Designing a minibinder for a ribonuclease P protein

The target is the protein component of ribonuclease P, the enzyme that trims precursor tRNAs, from an unclassified Candidatus Riflebacteria bacterium. The site spans a helix, the face of a sheet and a short arginine-bearing helical stretch.

Target sequence, possibly one domain of the protein: MSVGNPQDSGRATLRAHSEFQRVFKEGTRFFRDGLGFCVRKASGISFRFGLSVPRRFGNAVLRNRLRRRIKEVIRHSSVLPESAELVICVNRPCAQFTFASLQAVCEWAFARVTRMRVIEPVAA

Starting binder, a helical design of 68 residues: NLFEKVAKEAKNPEEMLFWFSWIIGMYFRMFGKSEKLYEELKKNVKKYIKDPKYQKEGLEYVDDYANE

Predicted starting complex, target first:
Amino acid sequence: MSVGNPQDSGRATLRAHSEFQRVFKEGTRFFRDGLGFCVRKASGISFRFGLSVPRRFGNAVLRNRLRRRIKEVIRHSSVLPESAELVICVNRPCAQFTFASLQAVCEWAFARVTRMRVIEPVAA
Amino acid sequence: NLFEKVAKEAKNPEEMLFWFSWIIGMYFRMFGKSEKLYEELKKNVKKYIKDPKYQKEGLEYVDDYANE
């Protein structure tokens, strides 16, 4: 049952290709421990995230498991950044990650994003 | 261009190839598959990735995404 779970319903994810494109084009990129991060900071937005797990790093089962593990890290984290859209990109075979390693690198990234300067939106 | 921006940011050829593979996939998704886009993507790989091993892999990524 993927709908109606309070933990899932409280976390917005990036869904449209245009949203991923915006984060990649406008954001800042950094890389650590087999994960790439593209982050767009802007005032007035809530935290949202997207996941990119290329096919070369595992079959569909392994990729979906990794996605679920990363979502679990995010759901349980007490240090999520604010005012940011974040795309997390996998750059190692899916089987090489543990929950602990994902948590460590993701929380490092969250702290880094929190320190980033917020870019003021263009007035509409 | 985005390839140039990433090339300036990358610390080594492996990181550059990682981000280039992302850009390649994104451009195909955004603009569709065409001979013109295919050639432009290969041109950028050759321009920025000078290490022969990683350049070969980058060109293969273009082929892989084009046939996806």

Every structure and outcome here comes from computer prediction, and none has been checked by experiment. Each step makes swaps in the incumbent, the best binder so far, and is judged against it. Swapped positions always belong to the binder.

1. Q: Binder L2 in helix 1 rests on target F24, and binder M26 in helix 2 lies against target Q21 and F24. What follows from L to R at position 2 and M to K at position 26?

A: Predicted binding is reduced, and the starting design stays. The variant cannot be placed reliably. Charges may be unwelcome beside the target's F24 ring, though either swap could be responsible.

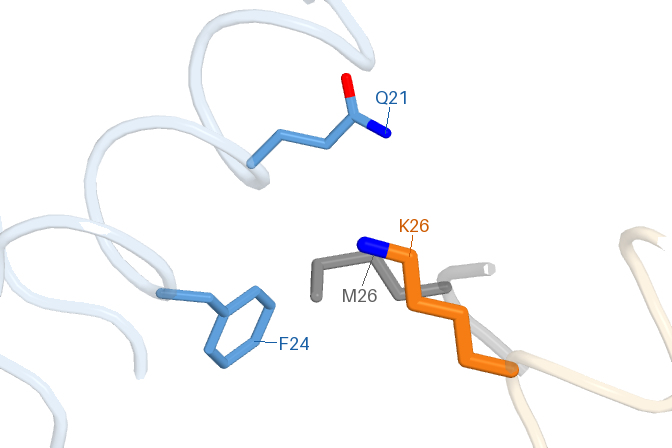
M to K at position 26 beside target Q21 and F24, with the old side chain gray, the new one orange and target residues blue. The close-ups each come from a single predicted structure, whose polar contacts are dashed; the description keeps to bonds found in a majority of the models.

2. Q: In helix 2, binder E15 grazes target F31, while binder W22 covers target F24, S52, V87 and C89. What do E to D at position 15 and W to R at position 22 do?

A: The modelled interface improves, and both swaps enter the incumbent. D15 has no lasting contact. R22 lies along target F24, P54 and C89 and hydrogen-bonds to the V90 backbone, while binder K5, E9 and W19 gain packing and I23 loses it. Arginine plausibly suits this spot because its stem supplies nonpolar contact while its tip reaches a backbone acceptor.

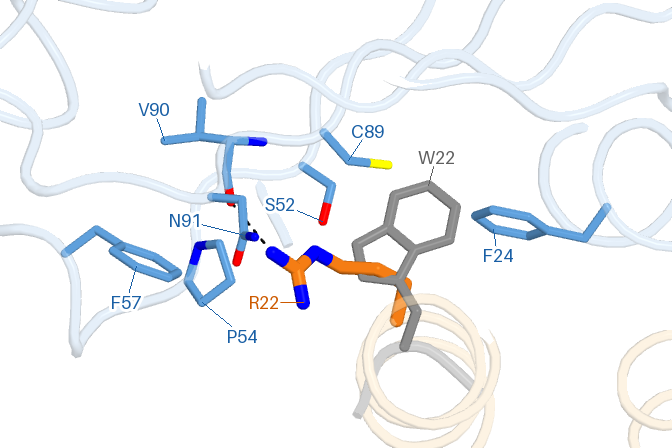
W to R at position 22, with target F24, P54, C89 and V90.

3. Q: Binder F18 in helix 2 sits on target F31, G36, C89 and N91. Binder Y61 in helix 4 leans on target R56 and hydrogen-bonds to it. How do F to R at position 18 and Y to F at position 61 fare?

A: The variant is a far poorer predicted binder and is dropped. No dependable arrangement emerges. A charge on a largely nonpolar patch of sheet is a likely cost, and losing the tyrosine hydroxyl may add to it.

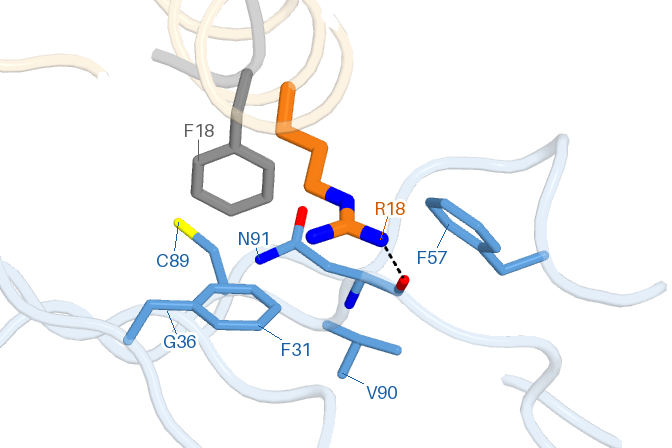
F to R at position 18, with target F31, G36, C89 and N91.

4. Q: Binder E9 in helix 1 packs against target R29 and forms a salt bridge with it. Binder M30 in helix 2 meets target H17 and Q21. What about E to I at position 9 and M to I at position 30?

A: The pair is expected to reduce affinity greatly, so the incumbent holds. The binder's placement becomes uncertain. Isoleucine cannot form the salt bridge, and its branched shape may fit the target helix less well than flexible methionine.

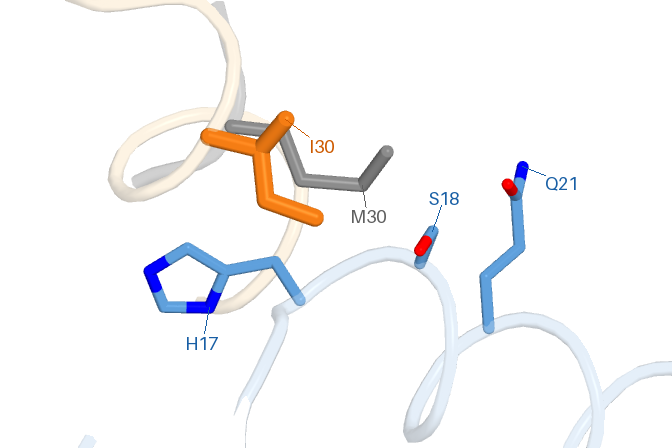
M to I at position 30, overlaid on the earlier pose, with target H17, S18 and Q21.

5. Q: Binder R22 touches target F24, P54, C89 and the V90 backbone, and binder D64 in helix 4 forms a salt bridge with target R56. What comes of R to W at position 22 and D to L at position 64?

A: The modelled interface deteriorates, and neither swap is kept. W22 recovers its former packing and hydrogen-bonds to target S52, while L64 rests against target R56. The lost backbone bond, the lost charge pair or both probably outweigh these gains.

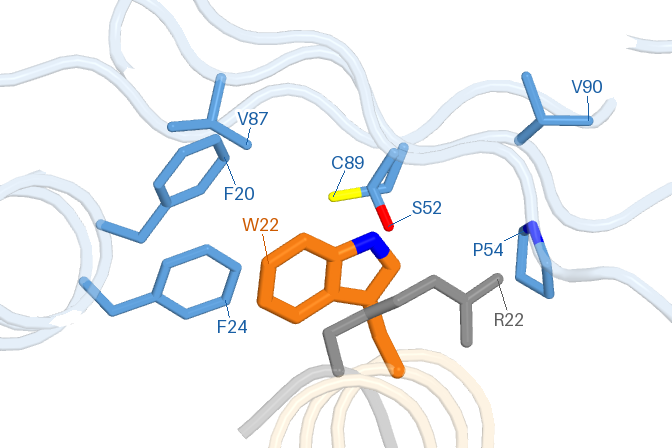
R to W at position 22, with target F24, S52, V87, C89 and V90.

6. Q: Binder K11, in a loop, skims target R29, and binder D64 pairs with target R56. What is the effect of K to Y at position 11 and D to E at position 64?

A: By the model, this variant is less likely to bind, and it is set aside. Y11 finds no stable partner, E64 hardly meets target R56, and binder E9 loses its packing against target R29. Glutamate keeps the charge but loses the bridge, suggesting that side-chain length matters here.

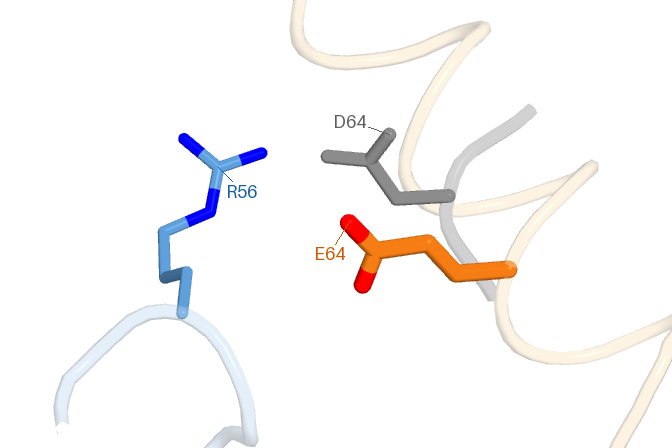
D to E at position 64, with target R56.

7. Q: Binder V6 in helix 1 lies against target R29, whereas binder Y54 in helix 4 has no regular target contact. What happens with V to I at position 6 and Y to L at position 54?

A: Predicted binding is improved, giving a new incumbent. I6 only brushes target R29, and L54 remains unengaged. Binder I23 regains target F24, while binder E9 loses packing against target R29. These contacts do not readily explain the gain.

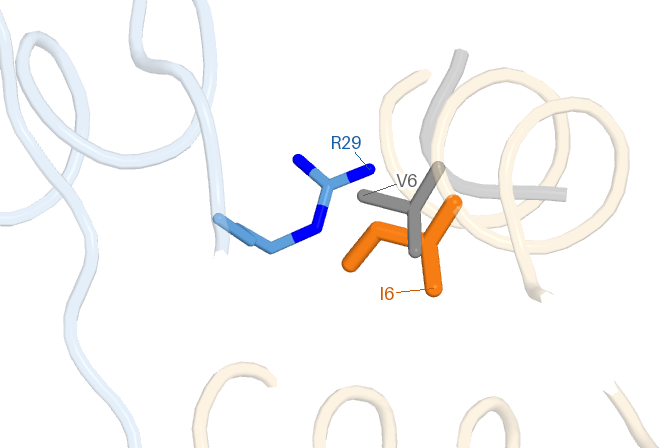
V to I at position 6, with target R29.

8. Q: Binder Y27 in helix 2 just reaches target Q21. The binder's last residue, E68, packs against target R55 and forms a salt bridge with it. How do Y to F at position 27 and E to S at position 68 compare?

A: They make a poorer predicted binder and are discarded. F27 settles against target Q21, but S68 scarcely reaches target R55. Binder F18 also loses target G36, and binder R22 its backbone bond. Removing an acid beside an arginine is a plausible cause.

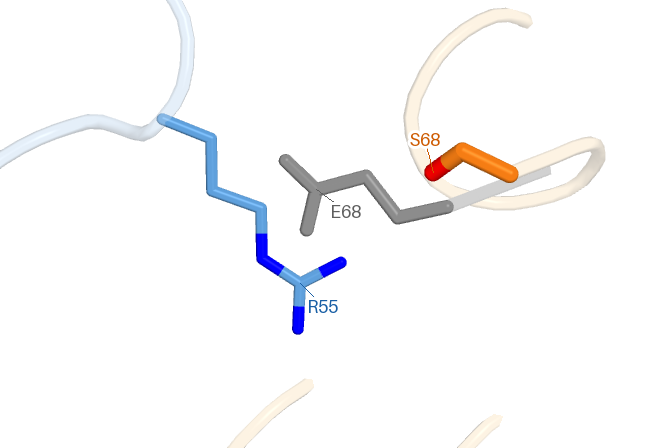
E to S at position 68 beside target R55, with the old binder overlaid on the new pose.

9. Q: Binder K5 in helix 1 touches target K25 and sits near the like charge of target R29. Binder F18 occupies its patch around target G36. What results from K to W at position 5 and F to Y at position 18?

A: Predicted binding is sharply reduced, and the incumbent stands. The model finds no convincing placement. Any relief of charge repulsion seems to be outweighed by tryptophan's bulk, tyrosine's hydroxyl or both.

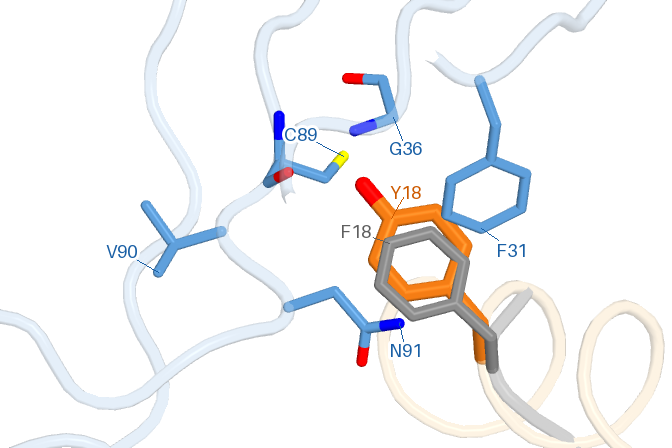
F to Y at position 18, overlaid on the earlier pose, with target F31, G36, C89 and N91.

10. Q: Binder L2 contacts target F24 and K25, and binder K5 shares the latter. What do L to W at position 2 and K to W at position 5 bring?

A: The variant is much less likely to bind, by the model, and is not kept. Its position on the target is unresolved. Two large rings on neighbouring turns may crowd the target helix.

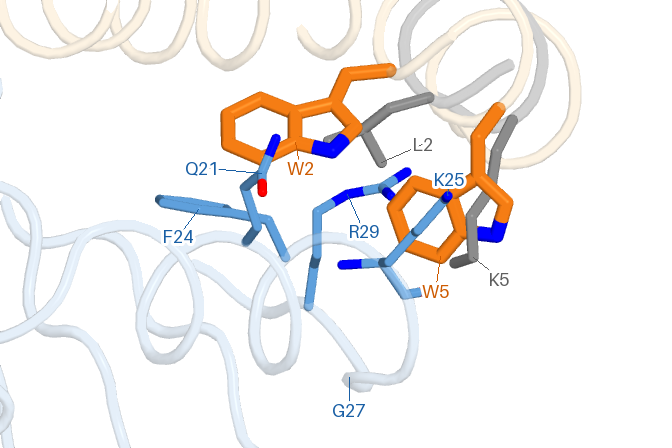
L to W at position 2 and K to W at position 5, with target F24, K25 and R29.

11. Q: Binder W19 in helix 2 nestles among target F24, R29, F31, G36, F37, C38 and C89, and binder M30 meets target H17 and Q21. What follows from W to Q at position 19 and M to H at position 30?

A: These swaps are expected to reduce affinity severely, and both are dropped. No trustworthy complex results. Glutamine probably cannot fill the space tryptophan occupies between helix and sheet, although histidine may contribute to the loss.

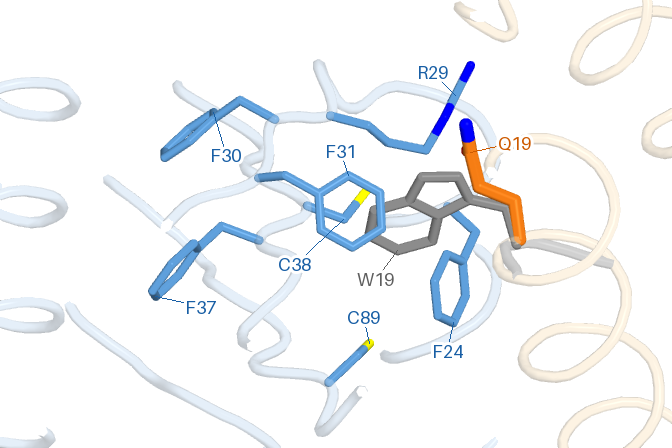
W to Q at position 19, overlaid on the earlier pose, with target F24, R29, C38 and C89.

12. Q: Binder F18 rests on target F31, G36, C89 and N91, while binder Y65 in helix 4 grazes target P54. How do F to Y at position 18 and Y to F at position 65 fare?

A: The result is a far poorer predicted binder, leaving the incumbent in place. Its docking is uncertain. Y18 is shared with step 9, which casts suspicion on the added hydroxyl.

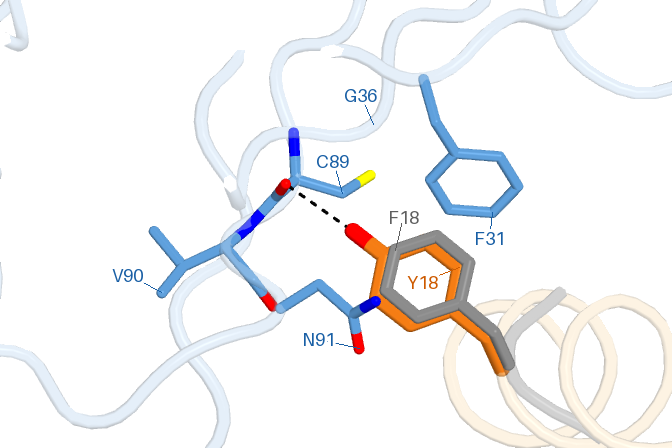
F to Y at position 18, with target F31, G36, C89 and N91.

13. Q: Binder I6 lightly touches target R29, and binder F18 covers the same patch of sheet. What about I to L at position 6 and F to Y at position 18?

A: Predicted binding is greatly reduced, and the variant is discarded. Again there is no reliable placement. Y18 has now fared badly with three different partners, so the patch probably cannot accommodate a hydroxyl, though the swap is never tested alone.

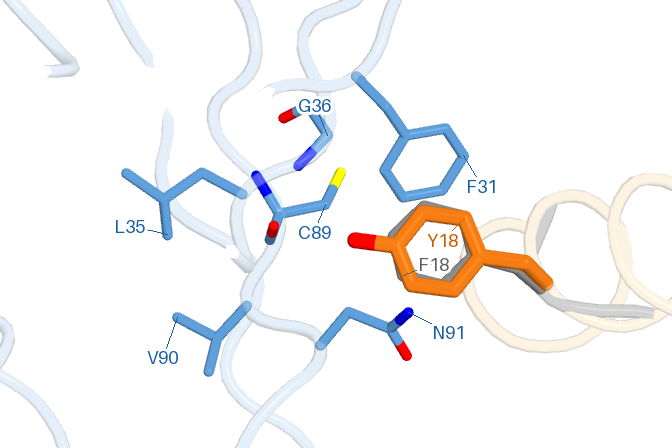
F to Y at position 18, overlaid on the earlier pose, with target F31, L35, G36 and C89.

14. Q: Binder L2 lies against target F24 and K25, and binder Y61 packs and hydrogen-bonds with target R56. What comes of L to M at position 2 and Y to W at position 61?

A: The modelled interface improves greatly, and this becomes the incumbent. M2 keeps leucine's partners, while W61 spreads across target P54, R56 and F57. Binder M26 loses a contact with target F20. The broader ring, able to cover proline, arginine and phenylalanine together, is the likelier source of the gain.

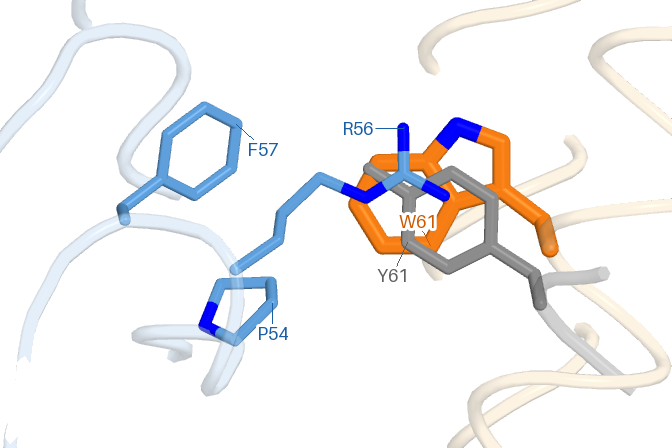
Y to W at position 61, with target P54, R56 and F57.

15. Q: The binder's own F31, in helix 2, has no persistent target contact, and binder E68 now simply rests against target R55. What do F to L at position 31 and E to S at position 68 do?

A: They are expected to reduce affinity and are not carried forward. L31 stays unengaged and S68 still meets target R55, so the contacts leave the loss unexplained. Weaker charge attraction or altered packing within the binder could contribute.

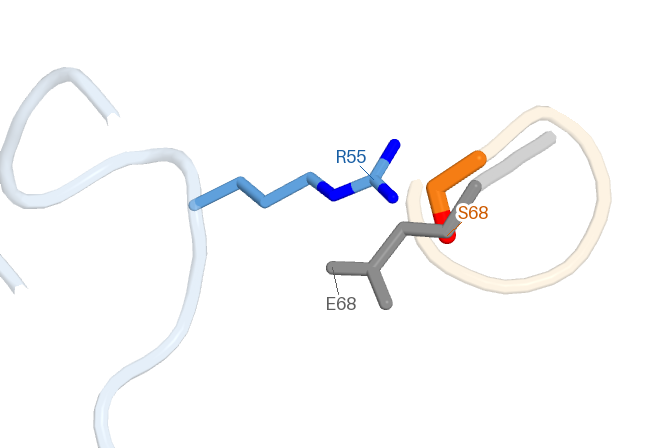
E to S at position 68, with target R55.

16. Q: Binder W61 covers target P54, R56 and F57, and binder E68 touches target R55. What happens with W to Y at position 61 and E to S at position 68?

A: The modelled interface deteriorates badly, and the incumbent stays. Y61 reaches only target R56, and S68 has no lasting contact. Binder D64 loses its salt bridge, R22 its backbone bond and F18 part of its packing, although binder D15 and M26 gain contacts. Other variants carrying S68 lose less, which supports a major role for W61.

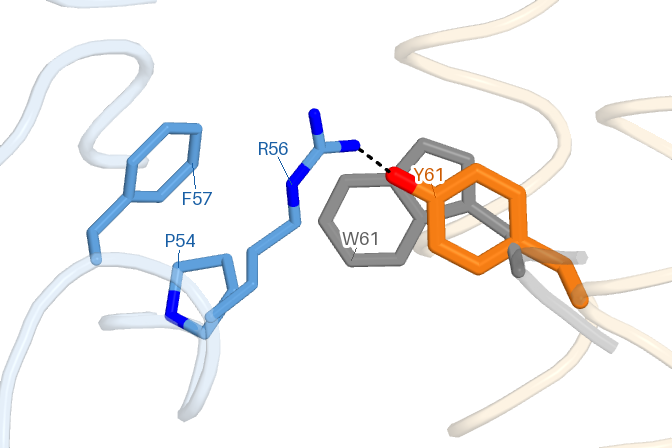
W to Y at position 61, with target P54, R56 and F57.

The best design is the incumbent from step 14, a far better predicted binder than the start, with a confidently modelled interface. It carries D15 and R22 from step 2, I6 and L54 from step 7, and M2 and W61 from step 14.

Final sequence: NMFEKIAKEAKNPEDMLFWFSRIIGMYFRMFGKSEKLYEELKKNVKKYIKDPKLQKEGLEWVDDYANE

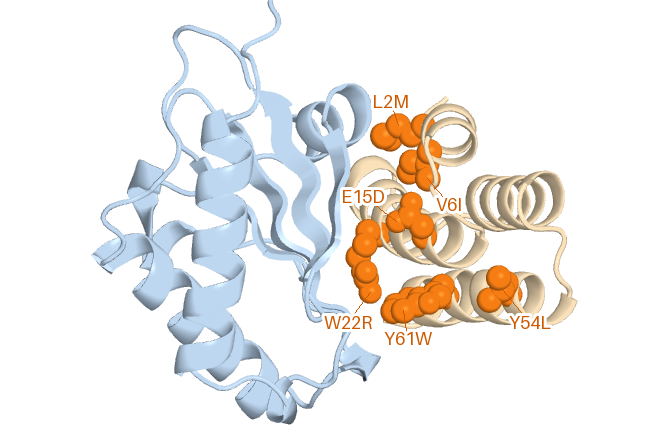
The whole final complex, with the target pale blue, the binder pale orange and side chains that differ from the start as orange spheres.

The predictions favor a binder whose helix 2 lays F18 on the target's sheet and W19 between sheet and helix, with R22 reaching the backbone of target V90. Around target F24 and the nearby H17 and Q21, they favor moderately sized nonpolar side chains at binder positions 2, 23, 26 and 30. At position 61 they favor tryptophan's broad ring over target P54, R56 and F57. Acids suit the edges, with binder E9, D64 and E68 facing target R29, R56 and R55 respectively.

Because the swaps come in pairs, each single preference is an inference. With that caution, the predictions argue against a hydroxyl or charge at binder position 18, a smaller polar residue at 19, positive charges at 2 and 26, tryptophan at 5, and isoleucine or histidine at 30. They also favor leaving the edge acids in place, including the short aspartate at 64.